# Side-chain substitutions in a minibinder against a DUF5666 protein

The target was a DUF5666 domain-containing protein from Verrucomicrobiales, possibly a single domain of it.

Target sequence: MKTTITLSAILAALAFSACKESATTATSEQAIAPDPVLERFFTDEPIADARQITAVRATVKPGDGITLTGLVMGRTKVFVDGRASFVLGDRTTLTPCSDMGEDDHCPTPWDACCDSKEDLLNGIASIQIVGEDGRVLSGNIKGTKGLKELSKVTVTGTVAEQSTADSLIVNATKIHVGEP

Starting binder sequence: QSVNMRVEKDGKDPYMPLYVNEDGSAGFDMSKYTNVEEKKFTKEEYEKMSDEDIVKEMKKLAEEAGYTVDDADLDFFEQQLENRGLSPLSYEKR

Every structure and binding effect described here was a computational prediction, and none was measured.

## 1. A72F

With A72F, predicted binding fell sharply relative to the template, the best design so far and at this stage the starting binder. Ala72, in the binder's third helix, had rested against target Arg83. The mutant yielded no reliable bound structure, so its contacts could not be read. A plausible inference was that a site suited to a methyl group had too little room for a phenyl ring.

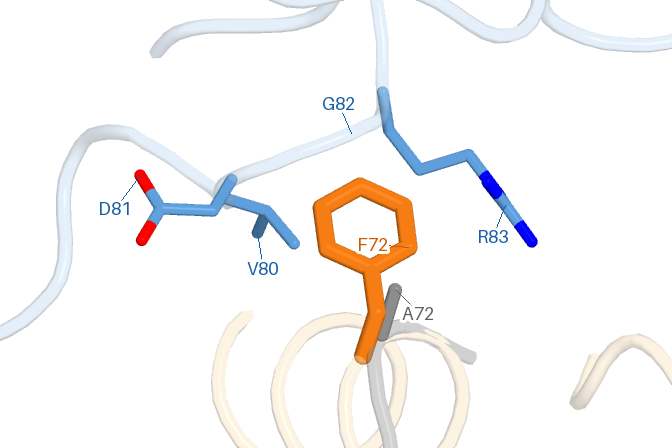
A72F laid onto the template's pose near target Val80, Asp81, Gly82 and Arg83, with the old side chain gray, the new one orange and target residues blue. In every panel, a dashed line is a polar contact in that particular model; the text follows the consensus of the predictions, so the two can differ.

## 2. Q80N

Once Q80N was present, the binder's hold on the target was expected to loosen. Gln80, also in the third helix, had only grazed target Ser126, and the mutant could not be placed with confidence. Asparagine keeps the amide but is shorter by one methylene, so reach may have mattered, although so faint a contact explained little. The template stayed as it was.

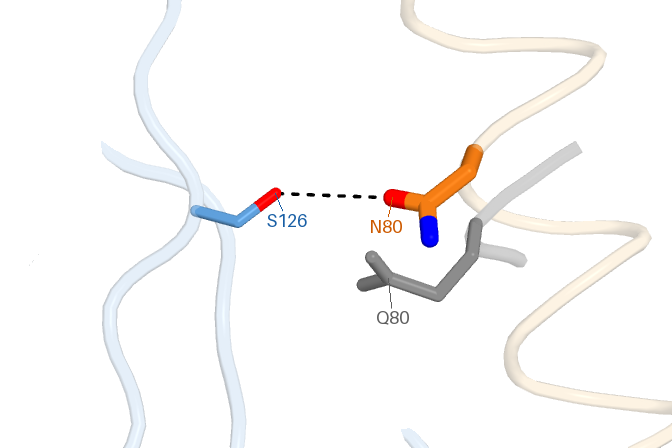
Q80N beside target Ser126.

## 3. N83Q

The N83Q mutant far outperformed the template in predicted binding. Asn83, in the binder's third helix, had hydrogen-bonded to the backbone of target Arg75 and Lys77 while lying against Arg75 and Val87. Glutamine preserved all of this and also packed against target Gly74.

An amide can both donate and accept hydrogen bonds, which suits the exposed backbone of a loop. The extra methylene probably let it keep those bonds while filling the site more snugly. N83Q was carried forward in the new template.

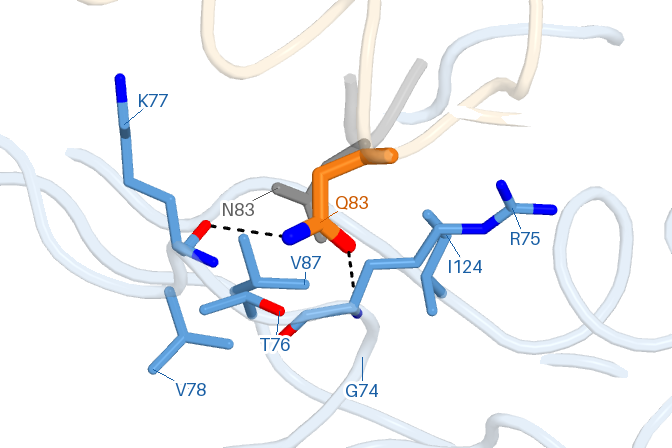
N83Q among target Gly74, Arg75, Lys77, Val87 and Ile124.

## 4. R84D

Introducing R84D lowered modelled binding steeply, and it was not kept. Arg84, in the binder's third helix, had leaned on target Leu121 and Asp166 and hydrogen-bonded to the latter's backbone. Aspartate instead touched and hydrogen-bonded to target Ser167. Binder Glu82 lost contacts with target Thr76, while the binder's first strand gained hydrogen bonds to Thr164 and Gln162.

The gains evidently did not compensate. The substitution probably uncovered a greasy surface and brought negative charge close to the target's acidic Asp166.

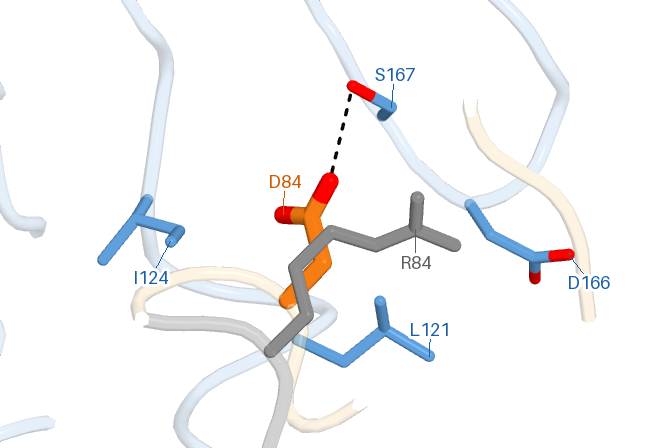
R84D with target Leu121, Ile124, Asp166 and Ser167.

## 5. F76D and Q83E

With F76D and Q83E together, the predicted grip became much weaker, and the template was retained. Binder Phe76, in the third helix, had lain against target Arg83 and Ser126, while binder Gln83 had engaged the backbone of target Arg75 and Lys77. No dependable pose emerged for the mutant.

Either substitution could have been responsible. Aspartate removed a broad nonpolar face, and glutamate, though shaped like glutamine, cannot donate a hydrogen bond to a backbone carbonyl when ionized.

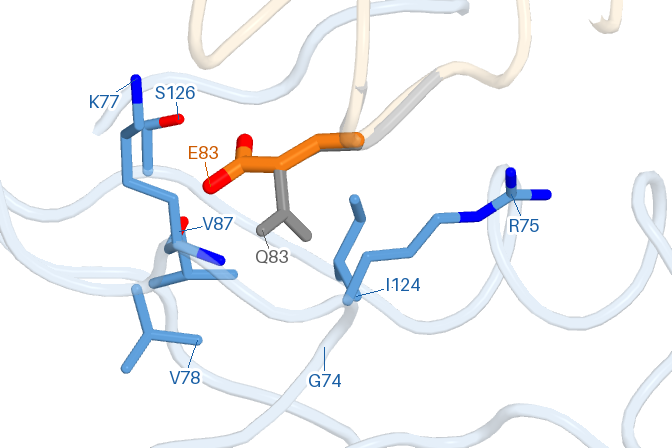
Q83E laid onto the template's pose near target Gly74, Arg75, Lys77 and Val87.

## 6. D73P and F76H

The mutant carrying D73P and F76H fell far short of the template in computed binding and was set aside. In the binder's third helix, Asp73 had formed a salt bridge with target Arg83, the same residue that Phe76 packed against. The mutant's placement was too uncertain to interpret.

Proline removed the charge and may have distorted the helix, since it lacks a backbone NH. Histidine offered a smaller, more polar ring. Their effects could not be separated.

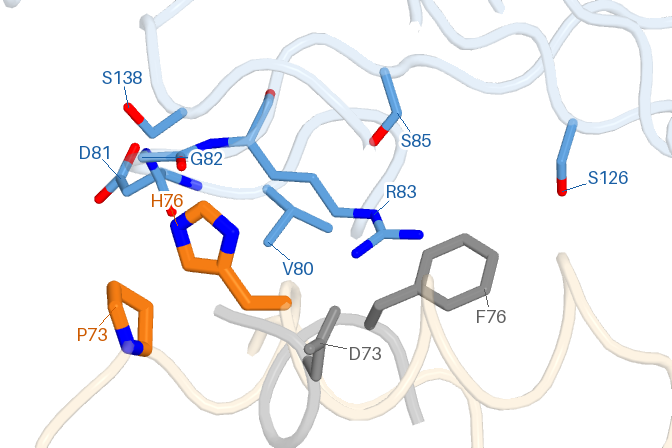
D73P and F76H laid onto the template's pose near target Val80, Arg83, Ser85 and Ser126.

## 7. R6D and R84E

Combining R6D with R84E produced a large drop in predicted binding, leaving the template unchanged. Arg6, in the binder's first strand, had packed against target Arg135 despite their like charges. Reversing its charge might have seemed helpful, but the pair gave no credible complex.

Glutamate at binder position 84 may have repeated aspartate's difficulty near target Leu121 and Asp166. R6D was not tested alone, so its own effect remained unknown.

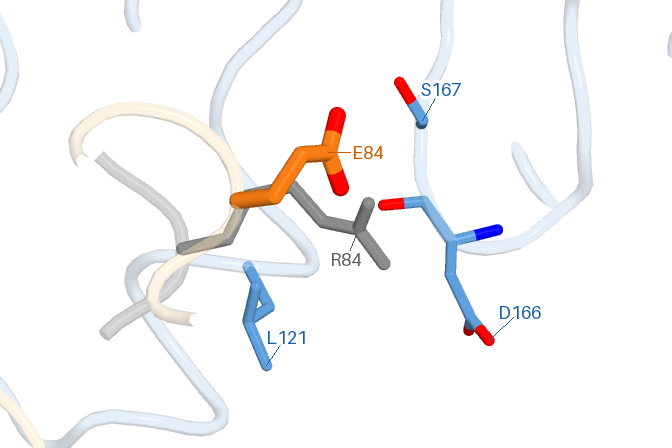
R84E laid onto the template's pose near target Leu121, Asp166 and Ser167.

## 8. A72Y and Q83S

When A72Y and Q83S were both present, the hold was expected to slacken greatly, and neither was adopted. In the template, binder Ala72 only brushed the target stretch from Val80 to Arg83. The mutant had no trustworthy bound arrangement.

Tyrosine presumably posed the same problem of bulk as phenylalanine had. Serine was probably too short to reproduce binder Gln83's backbone bonds and its packing against target Gly74 and Val87. Either change might have sufficed.

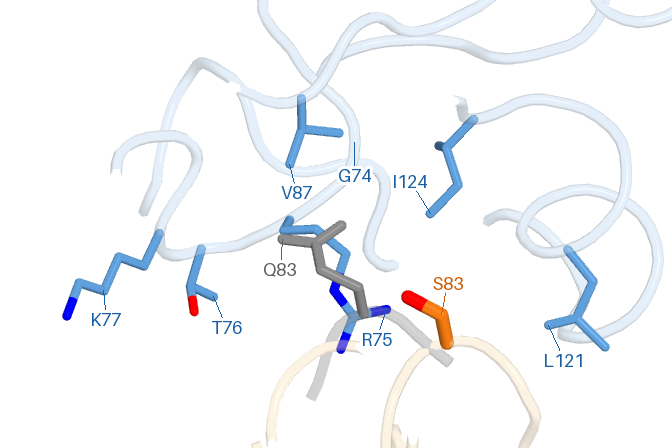
Q83S with target Gly74, Arg75, Lys77 and Val87.

## 9. Q1E and F76Y

The mutant with Q1E and F76Y underperformed the template in modelled binding and was dropped. Gln1, at the start of the binder's first strand, had rested on target Asp166, and glutamate set a like charge beside that residue. Binder Tyr76 still met target Arg83 but lay against Val80 in place of Ser126.

Charge repulsion was one possible cause. Another was that the added hydroxyl shifted the ring from its preferred seat.

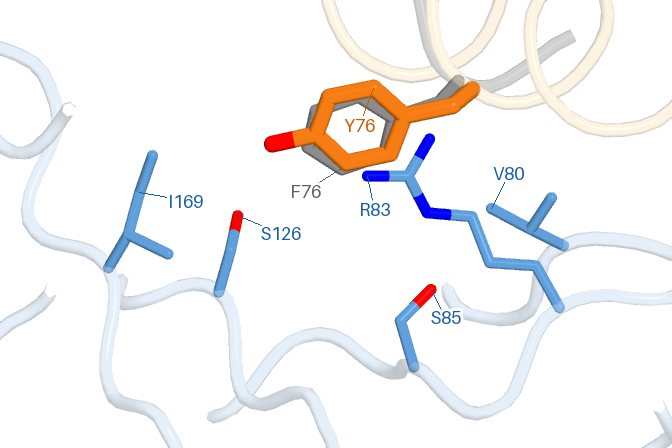
F76Y among target Val80, Arg83, Ser85, Ser126 and Ile169.

## 10. F76S

On its own, F76S reduced predicted binding, so the template stood. The ring's packing against target Arg83 and Ser126 vanished, and serine merely skimmed Gln128 and Val136 as the binder moved to a different pose. The binder's first strand picked up hydrogen bonds, but its Glu82 lost contacts with target Thr76 and Lys77.

This isolated substitution suggested that the phenyl ring helped seat the helix, a reading consistent with the aspartate, histidine and tyrosine mutants.

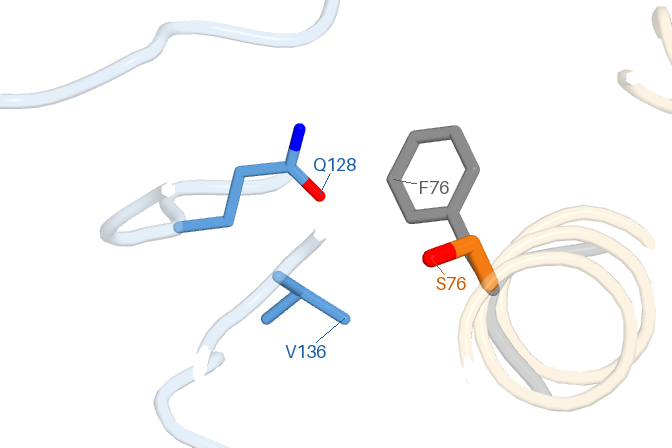
F76S near target Gln128 and Val136, with the old binder laid onto the new pose.

## 11. R6S and G85A

With R6S and G85A in place, the computed hold loosened, and the pair was discarded. Binder Ser6 made no consistent contact where arginine had lain against target Arg135. Gly85, in the loop after the binder's third helix, had hydrogen-bonded through its backbone to target Lys117, whereas alanine only grazed Arg75. The pose shifted, and binder Phe76 and Gln80 both lost their contacts with target Ser126.

Glycine permits backbone angles that other residues resist, so alanine may have altered the turn. Lost packing at position 6 could also have contributed.

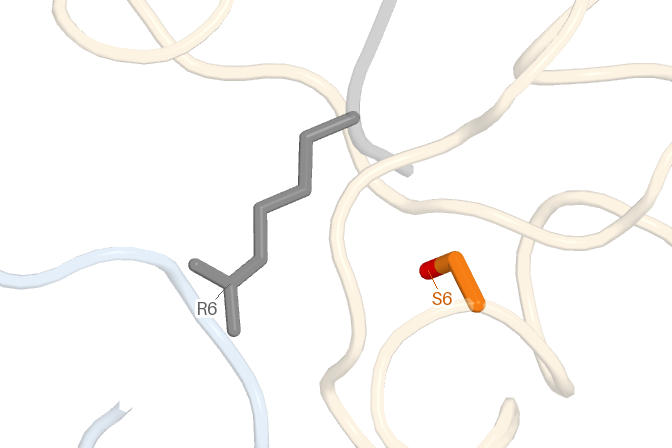
R6S, with the old binder laid onto the new pose and no target residue near enough to be drawn.

## 12. D13H and E78Q

The mutant bearing D13H and E78Q trailed the template in predicted binding and went no further. Asp13, in a binder loop, had formed a salt bridge with target Arg135, and histidine kept only a hydrogen bond. Glu78, in the binder's third helix, had paired with target Lys77, but glutamine found no lasting partner. Binder Glu82 also lost contacts with target Thr76.

Both substitutions removed an acid facing a basic residue, so weaker electrostatic attraction was the likeliest shared explanation.

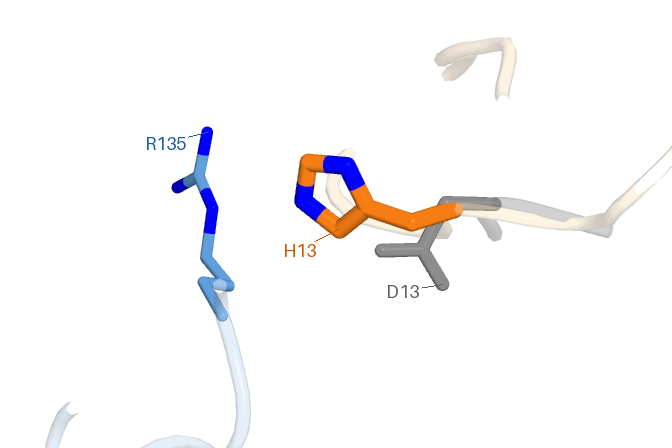
D13H beside target Arg135.

## 13. Q79I and G85W

Pairing Q79I with G85W cut modelled binding severely, and the template was kept. Isoleucine, in the binder's third helix, still packed against target Lys77 and Val80 but could not replace Gln79's hydrogen bond to the Lys77 backbone. Binder Trp85 lost glycine's bond to target Lys117 and made only glancing contacts. In the shifted pose, binder Gln83 no longer lay against target Val87.

The missing amide, a strained turn or both may have unseated the helix.

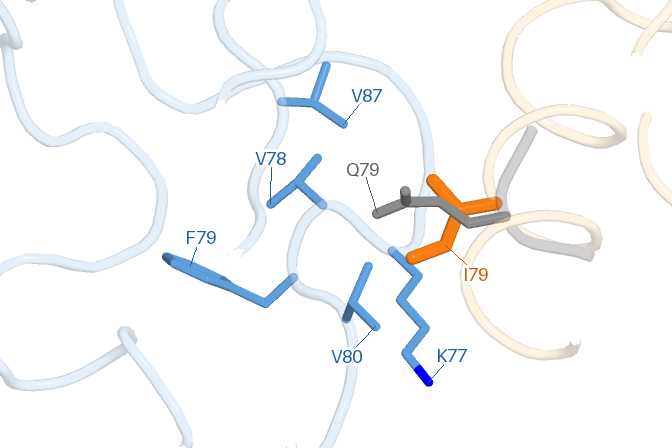
Q79I with target Lys77, Val78, Phe79, Val80 and Val87.

## 14. V3L and R84L

Given V3L and R84L, the binder's hold was predicted to tighten, and both entered the template. Binder Leu84 gave up arginine's contacts with target Asp166 but packed against Leu121, Ile124 and Ser167. Leu3, in the first strand, lightly touched target Thr164 and Ser167, where valine had made no regular contact. Binder Ser2 and Asn4 gained backbone hydrogen bonds to target Thr164, Asp166 and Gln162.

A nonpolar patch would explain why position 84 accepted leucine or arginine's long aliphatic stem, while both acidic mutants fared badly. Leu3 may have helped to settle the strand, however, so neither substitution could claim the credit alone.

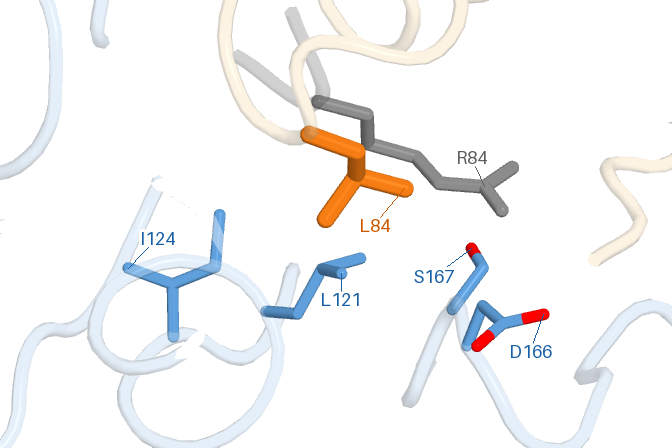
R84L with target Leu121, Ile124, Asp166 and Ser167.

## 15. D73E and E82D

The mutant combining D73E and E82D surpassed the template in predicted binding, and both substitutions were kept. Both lay in the binder's third helix. Glu73 preserved the salt bridge to target Arg83 and added a hydrogen bond to Gln162. Asp82 formed a salt bridge with target Arg75, replacing glutamate's packing there and its hydrogen bonds to Arg75 and Thr76. Binder Arg6 lost a bond to the backbone of target Gly134.

The charges were unchanged, so the gain probably came from matching side-chain length to partner, at one position or both.

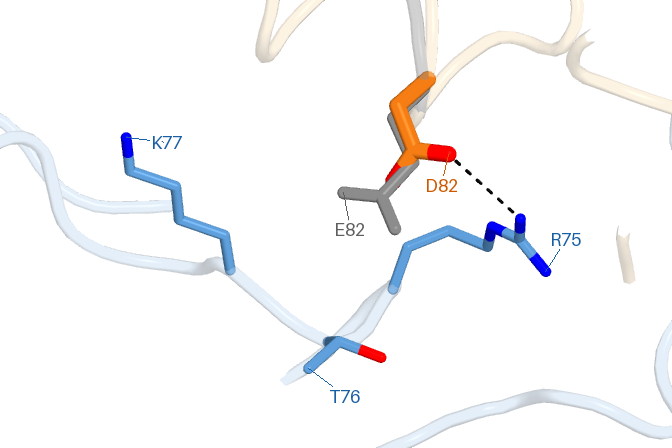
E82D beside target Arg75, Thr76 and Lys77.

## What the predictions favored

The best design overall carried V3L, D73E, E82D, N83Q and R84L. Its interface was modelled with confidence, and its predicted binding was far better than that of the starting binder.

Final binder sequence: QSLNMRVEKDGKDPYMPLYVNEDGSAGFDMSKYTNVEEKKFTKEEYEKMSDEDIVKEMKKLAEEAGYTVDDAELDFFEQQLDQLGLSPLSYEKR

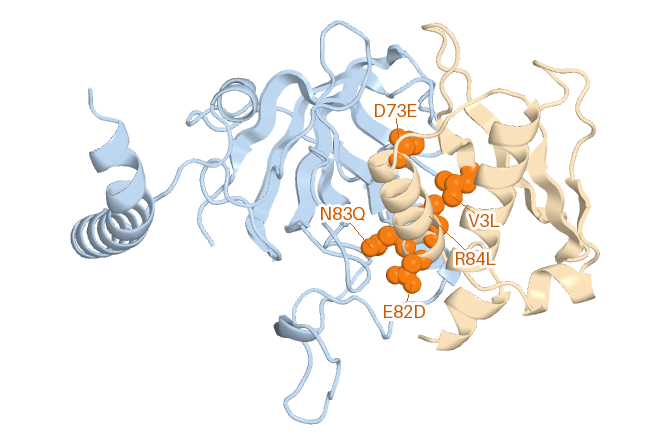
The whole final complex, with the target pale blue, the binder pale orange and side chains that differ from the start shown as orange spheres.

The binder's third helix carried much of the interface. The predictions most clearly favored glutamine at binder position 83, bonding to the backbone of target Arg75 and Lys77, and phenylalanine at 76, against target Arg83, Ser126 and Ile169. They also favored a small residue at 72 and glutamine over asparagine at 80.

Paired substitutions gave less certain support to leucine at binder position 84, facing target Ile124, and at 3, in the strand that bonded to the target's Gln162 to Asp166 loop. The same caution applied to keeping binder Gln79 and Gly85, and to acids opposite the target's basic residues: binder Asp13 for Arg135, Glu73 for Arg83, Asp82 for Arg75 and possibly Glu78 for Lys77.

The predictions argued against aromatic bulk at binder position 72, small or polar replacements at 76, loss of the amide at 83, proline in the contact helix, and negative charge near target Asp166, especially at binder position 84.